# Nanobody Substitutions Against Prebacteriocin from *Loigolactobacillus rennini*

The target was prebacteriocin from *Loigolactobacillus rennini*, and the binder was a nanobody (VHH) numbered sequentially along its chain.

Target sequence: MAVMAKQAKAEQLMAQLSAAYSDSVVKRLPILRDYLLKAASGLNRSGDAALVASKLYQKLALYQSVHKQAMPPAIALLQQQLKKQALKYDATAIIATLFPFWL

Starting binder sequence: EVQLVESGGGLVQAGGSLRLSCAASGSIARSLLMRWYRQAPGKQRELVASILVNGTTDYVDSVKGRFTISRDNAENTLYLQMNSLKPEDTAVYYCWDLLLSLSGDTYWGQGTQVTVSS

The two are predicted to dock like this:
Amino acid sequence: MAVMAKQAKAEQLMAQLSAAYSDSVVKRLPILRDYLLKAASGLNRSGDAALVASKLYQKLALYQSVHKQAMPPAIALLQQQLKKQALKYDATAIIATLFPFWL
Amino acid sequence: EVQLVESGGGLVQAGGSLRLSCAASGSIARSLLMRWYRQAPGKQRELVASILVNGTTDYVDSVKGRFTISRDNAENTLYLQMNSLKPEDTAVYYCWDLLLSLSGDTYWGQGTQVTVSS
Repeated sequence: MAVMAKQAKAEQLMAQLSAAYSDSVVKRLPILRDYLLKAASGLNRSGDAALVASKLYQKLALYQSVHKQAMPPAIALLQQQLKKQALKYDATAIIATLFPFWL
Repeated sequence: EVQLVESGGGLVQAGGSLRLSCAASGSIARSLLMRWYRQAPGKQRELVASILVNGTTDYVDSVKGRFTISRDNAENTLYLQMNSLKPEDTAVYYCWDLLLSLSGDTYWGQGTQVTVSS
């Protein structure tokens, strides 16, 4: 049960990384390509999608802060996907906090 | 449609070596991730080795130091060098490609039989 769900999340994240890696703009950005390859390597070895997503999200945030430029659309999409993957362990608590309080 | 064709299997004595090959038919972009799997009779298919497009590899513990996965991105070919073979390595070996798995139709090829006699 938990092993099957972990494998499905890892397969989903790997597909998201592959889509970003294949983007024509991203192919010309060696630092971002390296981040994607390292994330894929860690995911392939551990299968821990939430941890890999959290670490890659942090690296992309740092990259964005240092380079002071708009992220390619493919990376902006990936950032949203990573946030969802990183939050899945606490999704119920986060949703309850955001919706009742915020609305 | 791209298909994967495995070859290089055979019958070998324990301690021997075999080199498996996997060719992709058709024109495909270089896949981010490729793997070898194996399936022994009565068992589930299991991961053996994986390799990223940049050459980074990983192996299941039972084959570390004995098997070497490699890929030739110019030839779209995946290899598995198997040394110090044991009877426990007897299985049908399959290659796997991430891009094919993402197309929605994951086809396992016929595989290539590896038989290791004691």

Structures and binding outcomes alike were computed rather than measured, so experiments might show something different.

## 1. R35G with T56A

The first round changed two binder residues. R35, in CDR1, hydrogen-bonded to target N44, while T56, in CDR2, made only marginal contact with target S41. R35G removed the side chain at its position entirely, and T56A replaced a small polar residue with a smaller apolar one.

The pair seemed to diminish predicted affinity severely, and the starting design remained the running best. The model found no dependable placement for the variant. Glycine has no side chain with which to replace arginine's hydrogen bond, which probably contributed, although the part played by T56A cannot be separated.

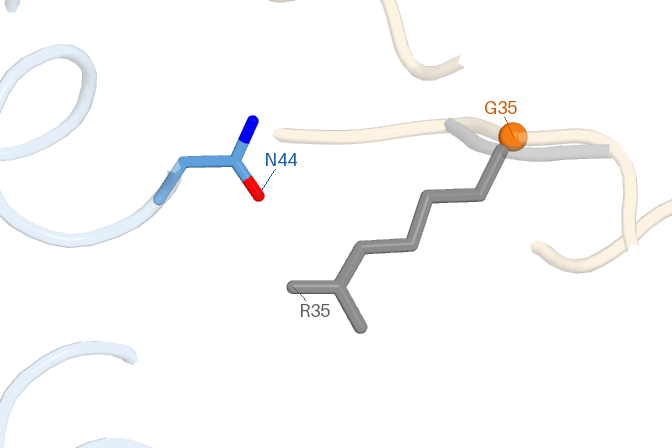
Close-up of R35G laid onto the earlier design's pose, with the old side chain in gray, the new one in orange and target residue N44 in blue. The close-ups each come from a single predicted structure, whose polar contacts are dashed; the text follows the consensus of the predictions, so the two can differ.

## 2. S50F, L52Q and D58E

This round altered three CDR2 residues of the binder. S50 hydrogen-bonded to target N44, L52 rested against target S41, and D58 both touched target R45 and formed a salt bridge with it. The substitutions put a bulky aromatic at 50, a polar amide at 52 and a longer acid at 58.

Summary for S50F, L52Q and D58E: a large predicted setback, with the running best unchanged. No reliable pose emerged, so no replacement contacts could be read. One plausible factor is that phenylalanine cannot supply the side-chain hydrogen bond that serine made. Since D58E preserved the negative charge, loss of charge at 58 was not the explanation.

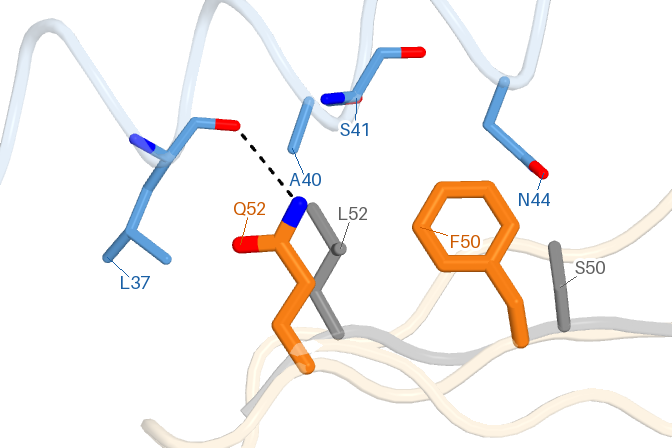
Close-up of S50F and L52Q, with target residues L37, A40, S41 and N44.

## 3. L52V, V53P and L102K

Two CDR2 residues and one CDR3 residue of the binder were replaced together. L52 lay against target S41, V53 against target Y21, and L102 against target A15. L52V shortened an apolar side chain, V53P introduced a rigid proline, and L102K exchanged an apolar residue for a positively charged one.

In the presence of these three substitutions, predicted binding appeared greatly diminished, and the running best stood. The binding mode could not be modelled with confidence. Placing lysine's charge where leucine had met the apolar side chain of A15 may have been costly, but the round did not isolate that change from the other two.

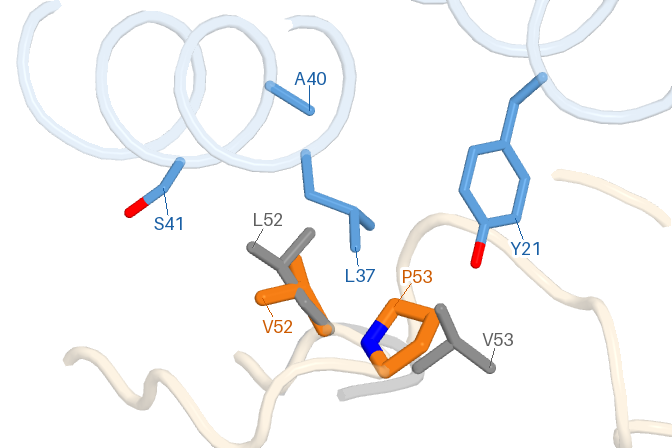
Close-up of L52V and V53P laid onto the earlier design's pose, with target residues Y21, L37, A40 and S41.

## 4. L32V, V53T and L98Y

One substitution was made in each CDR of the binder. L32, in CDR1, contacted target S18 and Y21; V53, in CDR2, contacted Y21; and L98, in CDR3, contacted target M14. L32V trimmed an apolar side chain, V53T brought in a hydroxyl group, and L98Y brought in a larger aromatic with a polar end.

Due to L32V, V53T and L98Y, the modelled interaction was badly undermined. The running best did not change, and the variant's position on the target was left uncertain. Valine's smaller apolar surface at 32 may have weakened the contact with Y21, though any of the three could have been responsible.

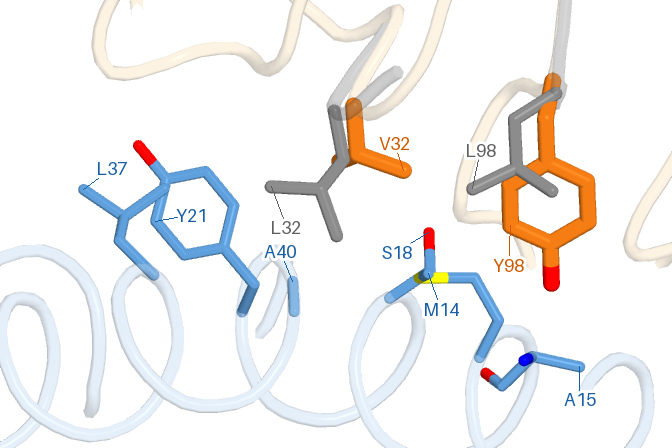
Close-up of L32V and L98Y laid onto the earlier design's pose, with target residues M14, A15, S18, Y21, L37 and A40.

## 5. G104R

A single CDR3 residue was changed here. G104 of the binder had no steady contact with the target, and G104R gave that position a long, positively charged side chain.

With G104R introduced, what the model showed was tighter binding, by a clear margin. The substitution was carried forward, making this design the running best. R104 still had no steady target contact, so the contacts do not explain the gain.

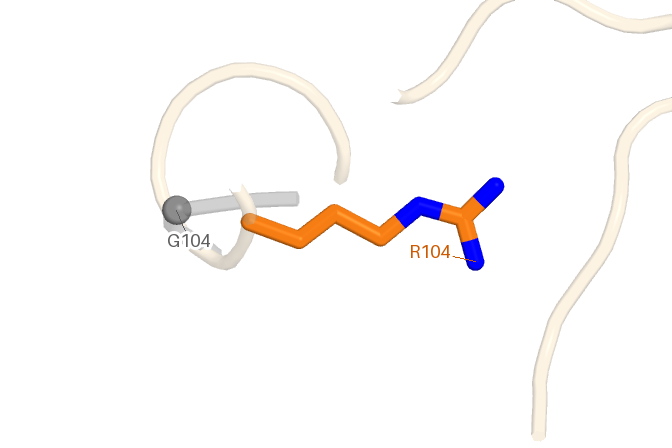
Close-up of G104R, with no target residue close enough to be drawn.

## 6. L33A, N54D and T106I

This round touched all three CDRs of the binder. L33, in CDR1, packed against target M14 and N44; N54, in CDR2, packed against target L37; and T106, in CDR3, had no steady target contact. L33A cut back an apolar side chain, N54D added a negative charge, and T106I replaced a polar residue with a larger apolar one.

The combination seemed to diminish predicted affinity by a large amount, so the G104R design was retained. The model could not settle on a pose. Alanine's reduced apolar surface opposite M14 is one likely contributor, but the three effects remain entangled.

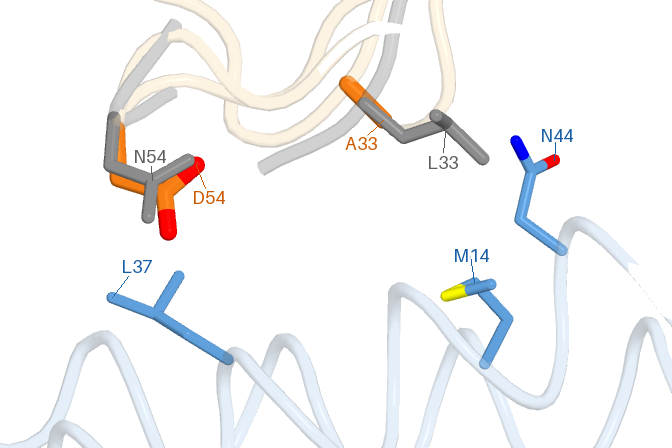
Close-up of L33A and N54D laid onto the earlier design's pose, with target residues M14, L37 and N44.

## 7. L32Q, T56Q and D58W

In the running best, binder L32 lay against target L17, S18 and Y21. T56 grazed target S41 and R45, and D58 held its contact and salt bridge with R45. L32Q made the CDR1 position polar, while in CDR2 T56Q lengthened a side chain and D58W replaced an acid with a large, uncharged aromatic.

Summary for L32Q, T56Q and D58W: a severe setback in the predictions, and nothing was carried forward. No trustworthy arrangement at the interface was recovered. Tryptophan has no negative charge with which to pair with R45, which may account for part of the loss.

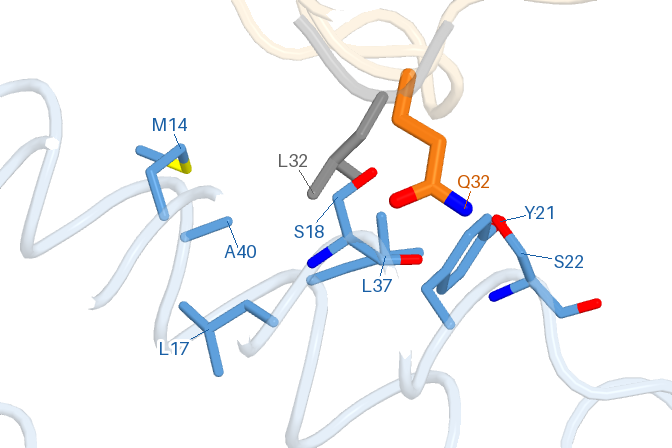
Close-up of L32Q laid onto the earlier design's pose, with target residues M14, L17, S18, Y21, S22, L37 and A40.

## 8. L33T with L98M

Two binder leucines near target M14 were replaced. L33, in CDR1, touched M14 and N44, and L98, in CDR3, touched M14. L33T introduced a smaller, partly polar side chain, whereas L98M kept an apolar character in a more flexible form.

In the presence of L33T and L98M, predicted binding appeared far weaker, and the running best was kept. The resulting pose was too uncertain to interpret. Threonine's hydroxyl group is probably a poorer match than leucine for the apolar side chain of M14, but the effect of L98M was not separated.

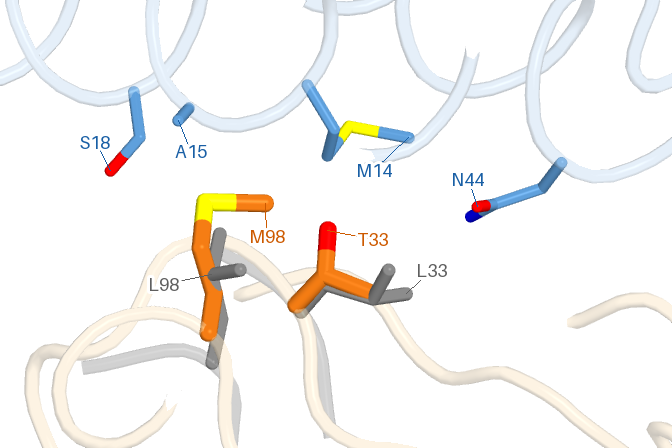
Close-up of L33T and L98M, with target residues M14, A15, S18 and N44.

## 9. L102W

Only CDR3 residue L102 of the binder was substituted. It packed against target A15, and L102W replaced it with a much larger aromatic.

Due to L102W, the modelled interaction was heavily undermined, and the substitution was not adopted. No confident position could be assigned to W102. Its bulk may have been difficult to accommodate in this version of the loop.

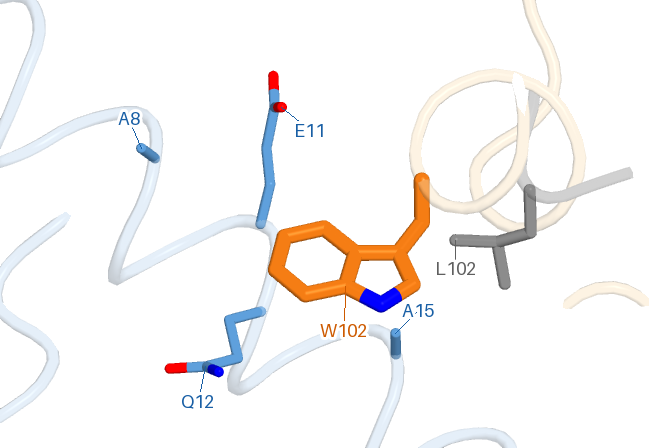
Close-up of L102W, with target residues A8, E11, Q12 and A15.

## 10. L33D, N54D and D58V

This round redistributed charge on the binder. L33 contacted target M14 and N44, N54 contacted target L37, and D58 formed its salt bridge with target R45. L33D and N54D introduced negative charges in CDR1 and CDR2, while D58V removed one from CDR2.

With all three introduced, what the model showed was much looser binding, and the running best stayed in place. It offered no dependable pose. An acid facing M14 and the lost charge opposite R45 are both unfavorable on simple chemical grounds, but their shares cannot be assigned.

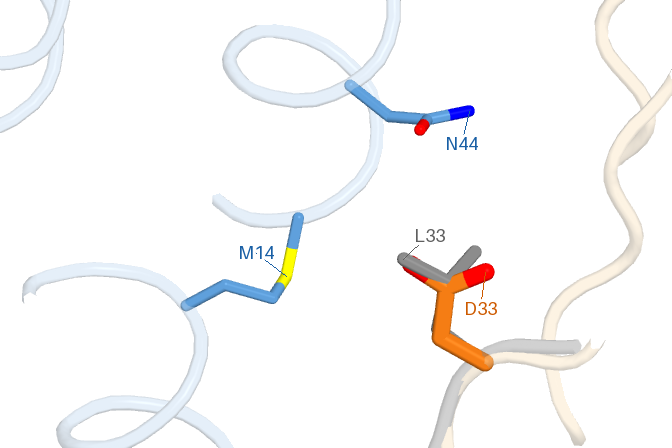
Close-up of L33D laid onto the earlier design's pose, with target residues M14 and N44.

## 11. L52F

CDR2 residue L52 of the binder, which lay against target S41, was changed alone. L52F kept the side chain apolar but made it larger and aromatic.

The substitution seemed to diminish predicted affinity strongly, and L52 was retained. F52 could not be placed with confidence. Because apolar character was preserved, the greater size of the ring is the likelier problem.

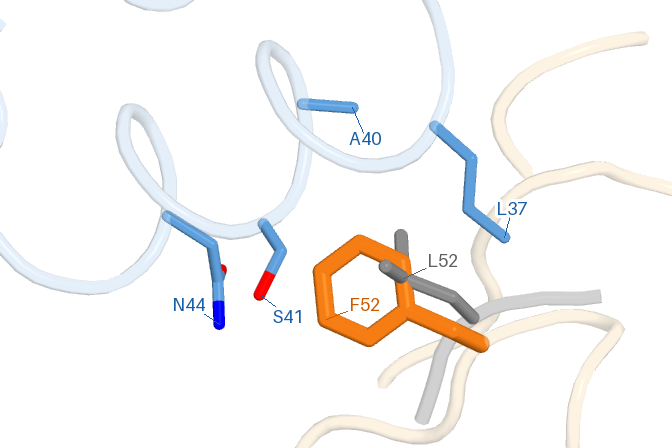
Close-up of L52F, with target residues L37, A40, S41 and N44.

## 12. L32V with L98I

Two binder leucines were exchanged for other apolar residues. L32, in CDR1, packed against target L17, S18 and Y21, and L98, in CDR3, packed against target M14. L32V shortened the side chain, while L98I changed its shape but not its approximate size.

Summary for L32V and L98I: a large predicted setback, leaving the running best as it was. The modelled interface was not reliable enough to show new contacts. Valine's smaller surface may have covered the residues around Y21 less well, although L98I could also have contributed.

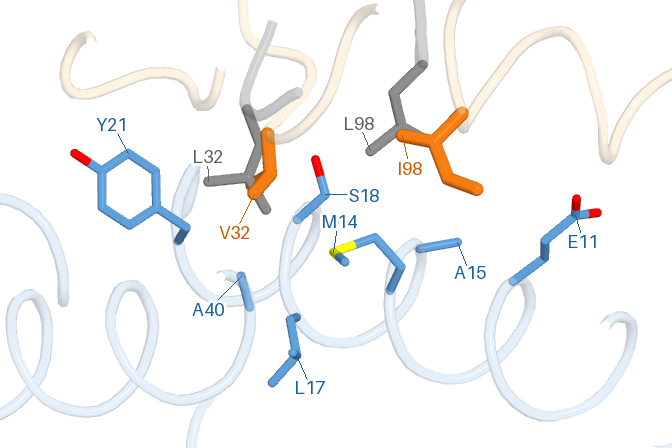
Close-up of L32V and L98I, with target residues E11, M14, A15, L17, S18, Y21 and A40.

## 13. L32F with T106I

Binder L32 again began in contact with target L17, S18 and Y21, while CDR3 residue T106 had no steady target contact. L32F enlarged the CDR1 side chain into an aromatic ring, and T106I made the CDR3 position apolar.

In the presence of L32F and T106I, predicted binding appeared greatly enhanced, and both substitutions entered the running best. F32 kept the earlier contacts and added target M14 and A40, while I106 packed against target E11. Elsewhere, L52 gained L37 and A40, L98 gained A15, and L102 lost A15. The broader apolar surface of F32 probably helped, but the round did not separate it from T106I.

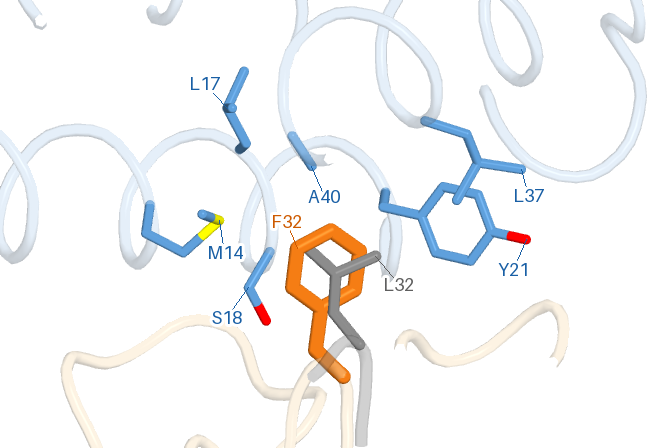
Close-up of L32F, with target residues M14, L17, S18, Y21, L37 and A40.

## 14. R35L

CDR1 residue R35 of the binder, hydrogen-bonded to target N44, was substituted alone. R35L replaced a long, charged side chain with an apolar one.

Due to R35L, the modelled interaction was profoundly undermined, and R35 was kept. The variant had no pose firm enough to interpret. Leucine's side chain cannot form a hydrogen bond to N44, which offers a straightforward likely reason.

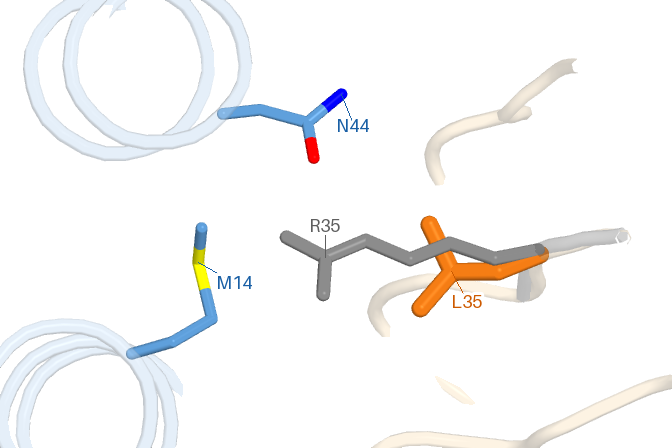
Close-up of R35L laid onto the earlier design's pose, with target residues M14 and N44.

## 15. L99P, S101G and L102W

Three CDR3 residues of the binder changed together. The backbone of L99 hydrogen-bonded to target S18, S101 lightly touched target S18, A19 and S22, and L102 lightly touched A19 and S22. L99P introduced a rigid residue, S101G a flexible one without a side chain, and L102W a large aromatic.

With the three introduced, what the model showed was plainly tighter binding, and all were carried into the running best. P99 kept the backbone hydrogen bond to S18. The backbone of G101 formed another to S18 and one with the backbone of A19, while W102 packed against A19 and L77. Contacts from L52 to L37, L98 to S18 and R104 to Q12 were lost. Tryptophan's large apolar surface probably suited A19 and L77, but credit belongs to the combination.

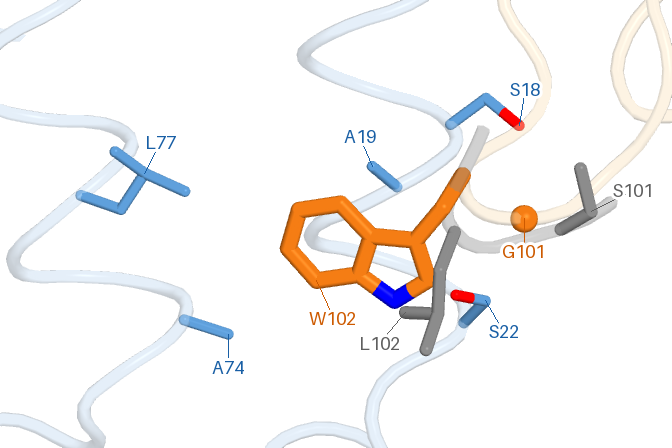
Close-up of S101G and L102W, with target residues S18, A19, S22, A74 and L77.

## 16. V53I

CDR2 residue V53 of the binder, packed against target Y21, was changed alone. V53I extended an apolar side chain slightly.

The substitution seemed to leave predicted affinity essentially intact, and V53 stayed in the running best. I53 still packed against Y21, while L100 lost its contact with the same residue. Similar apolar character probably explains the small effect.

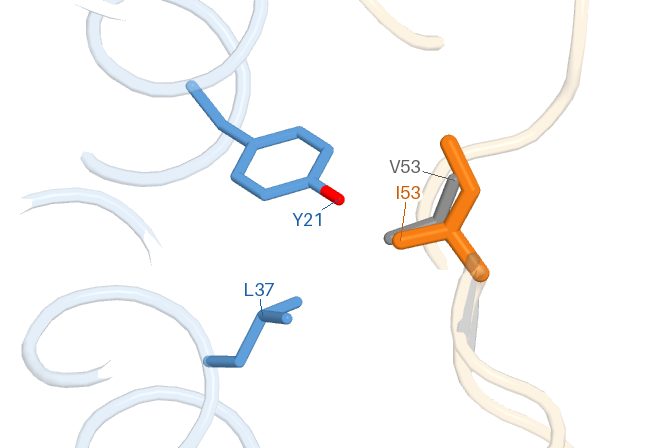
Close-up of V53I, with target residues Y21 and L37.

## Final design

The overall best was the design from round 15, predicted to bind far better than the start. It combined L32F, L99P, S101G, L102W, G104R and T106I, and its modelled interface was confident.

Final binder sequence: EVQLVESGGGLVQAGGSLRLSCAASGSIARSFLMRWYRQAPGKQRELVASILVNGTTDYVDSVKGRFTISRDNAENTLYLQMNSLKPEDTAVYYCWDLPLGWSRDIYWGQGTQVTVSS

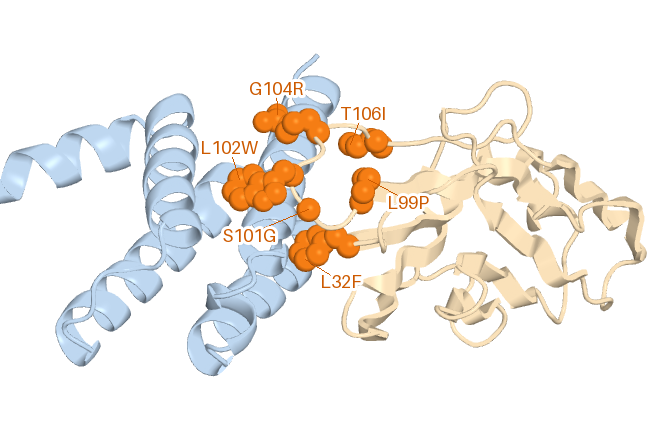
The whole final complex, with the target in pale blue, the binder in pale orange and the side chains that differ from the start as orange spheres.

## What this target wants from a binder

The predictions favored an apolar centre flanked by polar anchors. At binder position 32, a large aromatic looked best: phenylalanine appeared in a much improved pair, whereas valine and glutamine appeared only in failing combinations. Leucine remained the preferred choice at 33, 52 and 98. The evidence was firmest at 52, where phenylalanine failed alone; at 33 and 98, every alternative was tested alongside other changes. Position 53 wanted a modest apolar side chain, with valine and isoleucine nearly equivalent.

R35 deserved protection because its hydrogen bond to target N44 was lost in two failing variants, one of them a single substitution. S50 also bonded to N44, and D58 paired with target R45. Keeping both was the cautious choice, although their replacements were never tested alone.

In CDR3, context mattered. W102 failed alone in an earlier background but succeeded alongside P99 and G101 after F32 and I106 were in place, so these residues are best treated as a set. I106 likewise appeared in both a failing and a successful combination. R104 helped alone, for reasons the contacts did not reveal.

The predictions therefore advised against removing the polar partners of N44 and R45, placing charge or extra polarity against the apolar patch around M14 and Y21, or enlarging L52.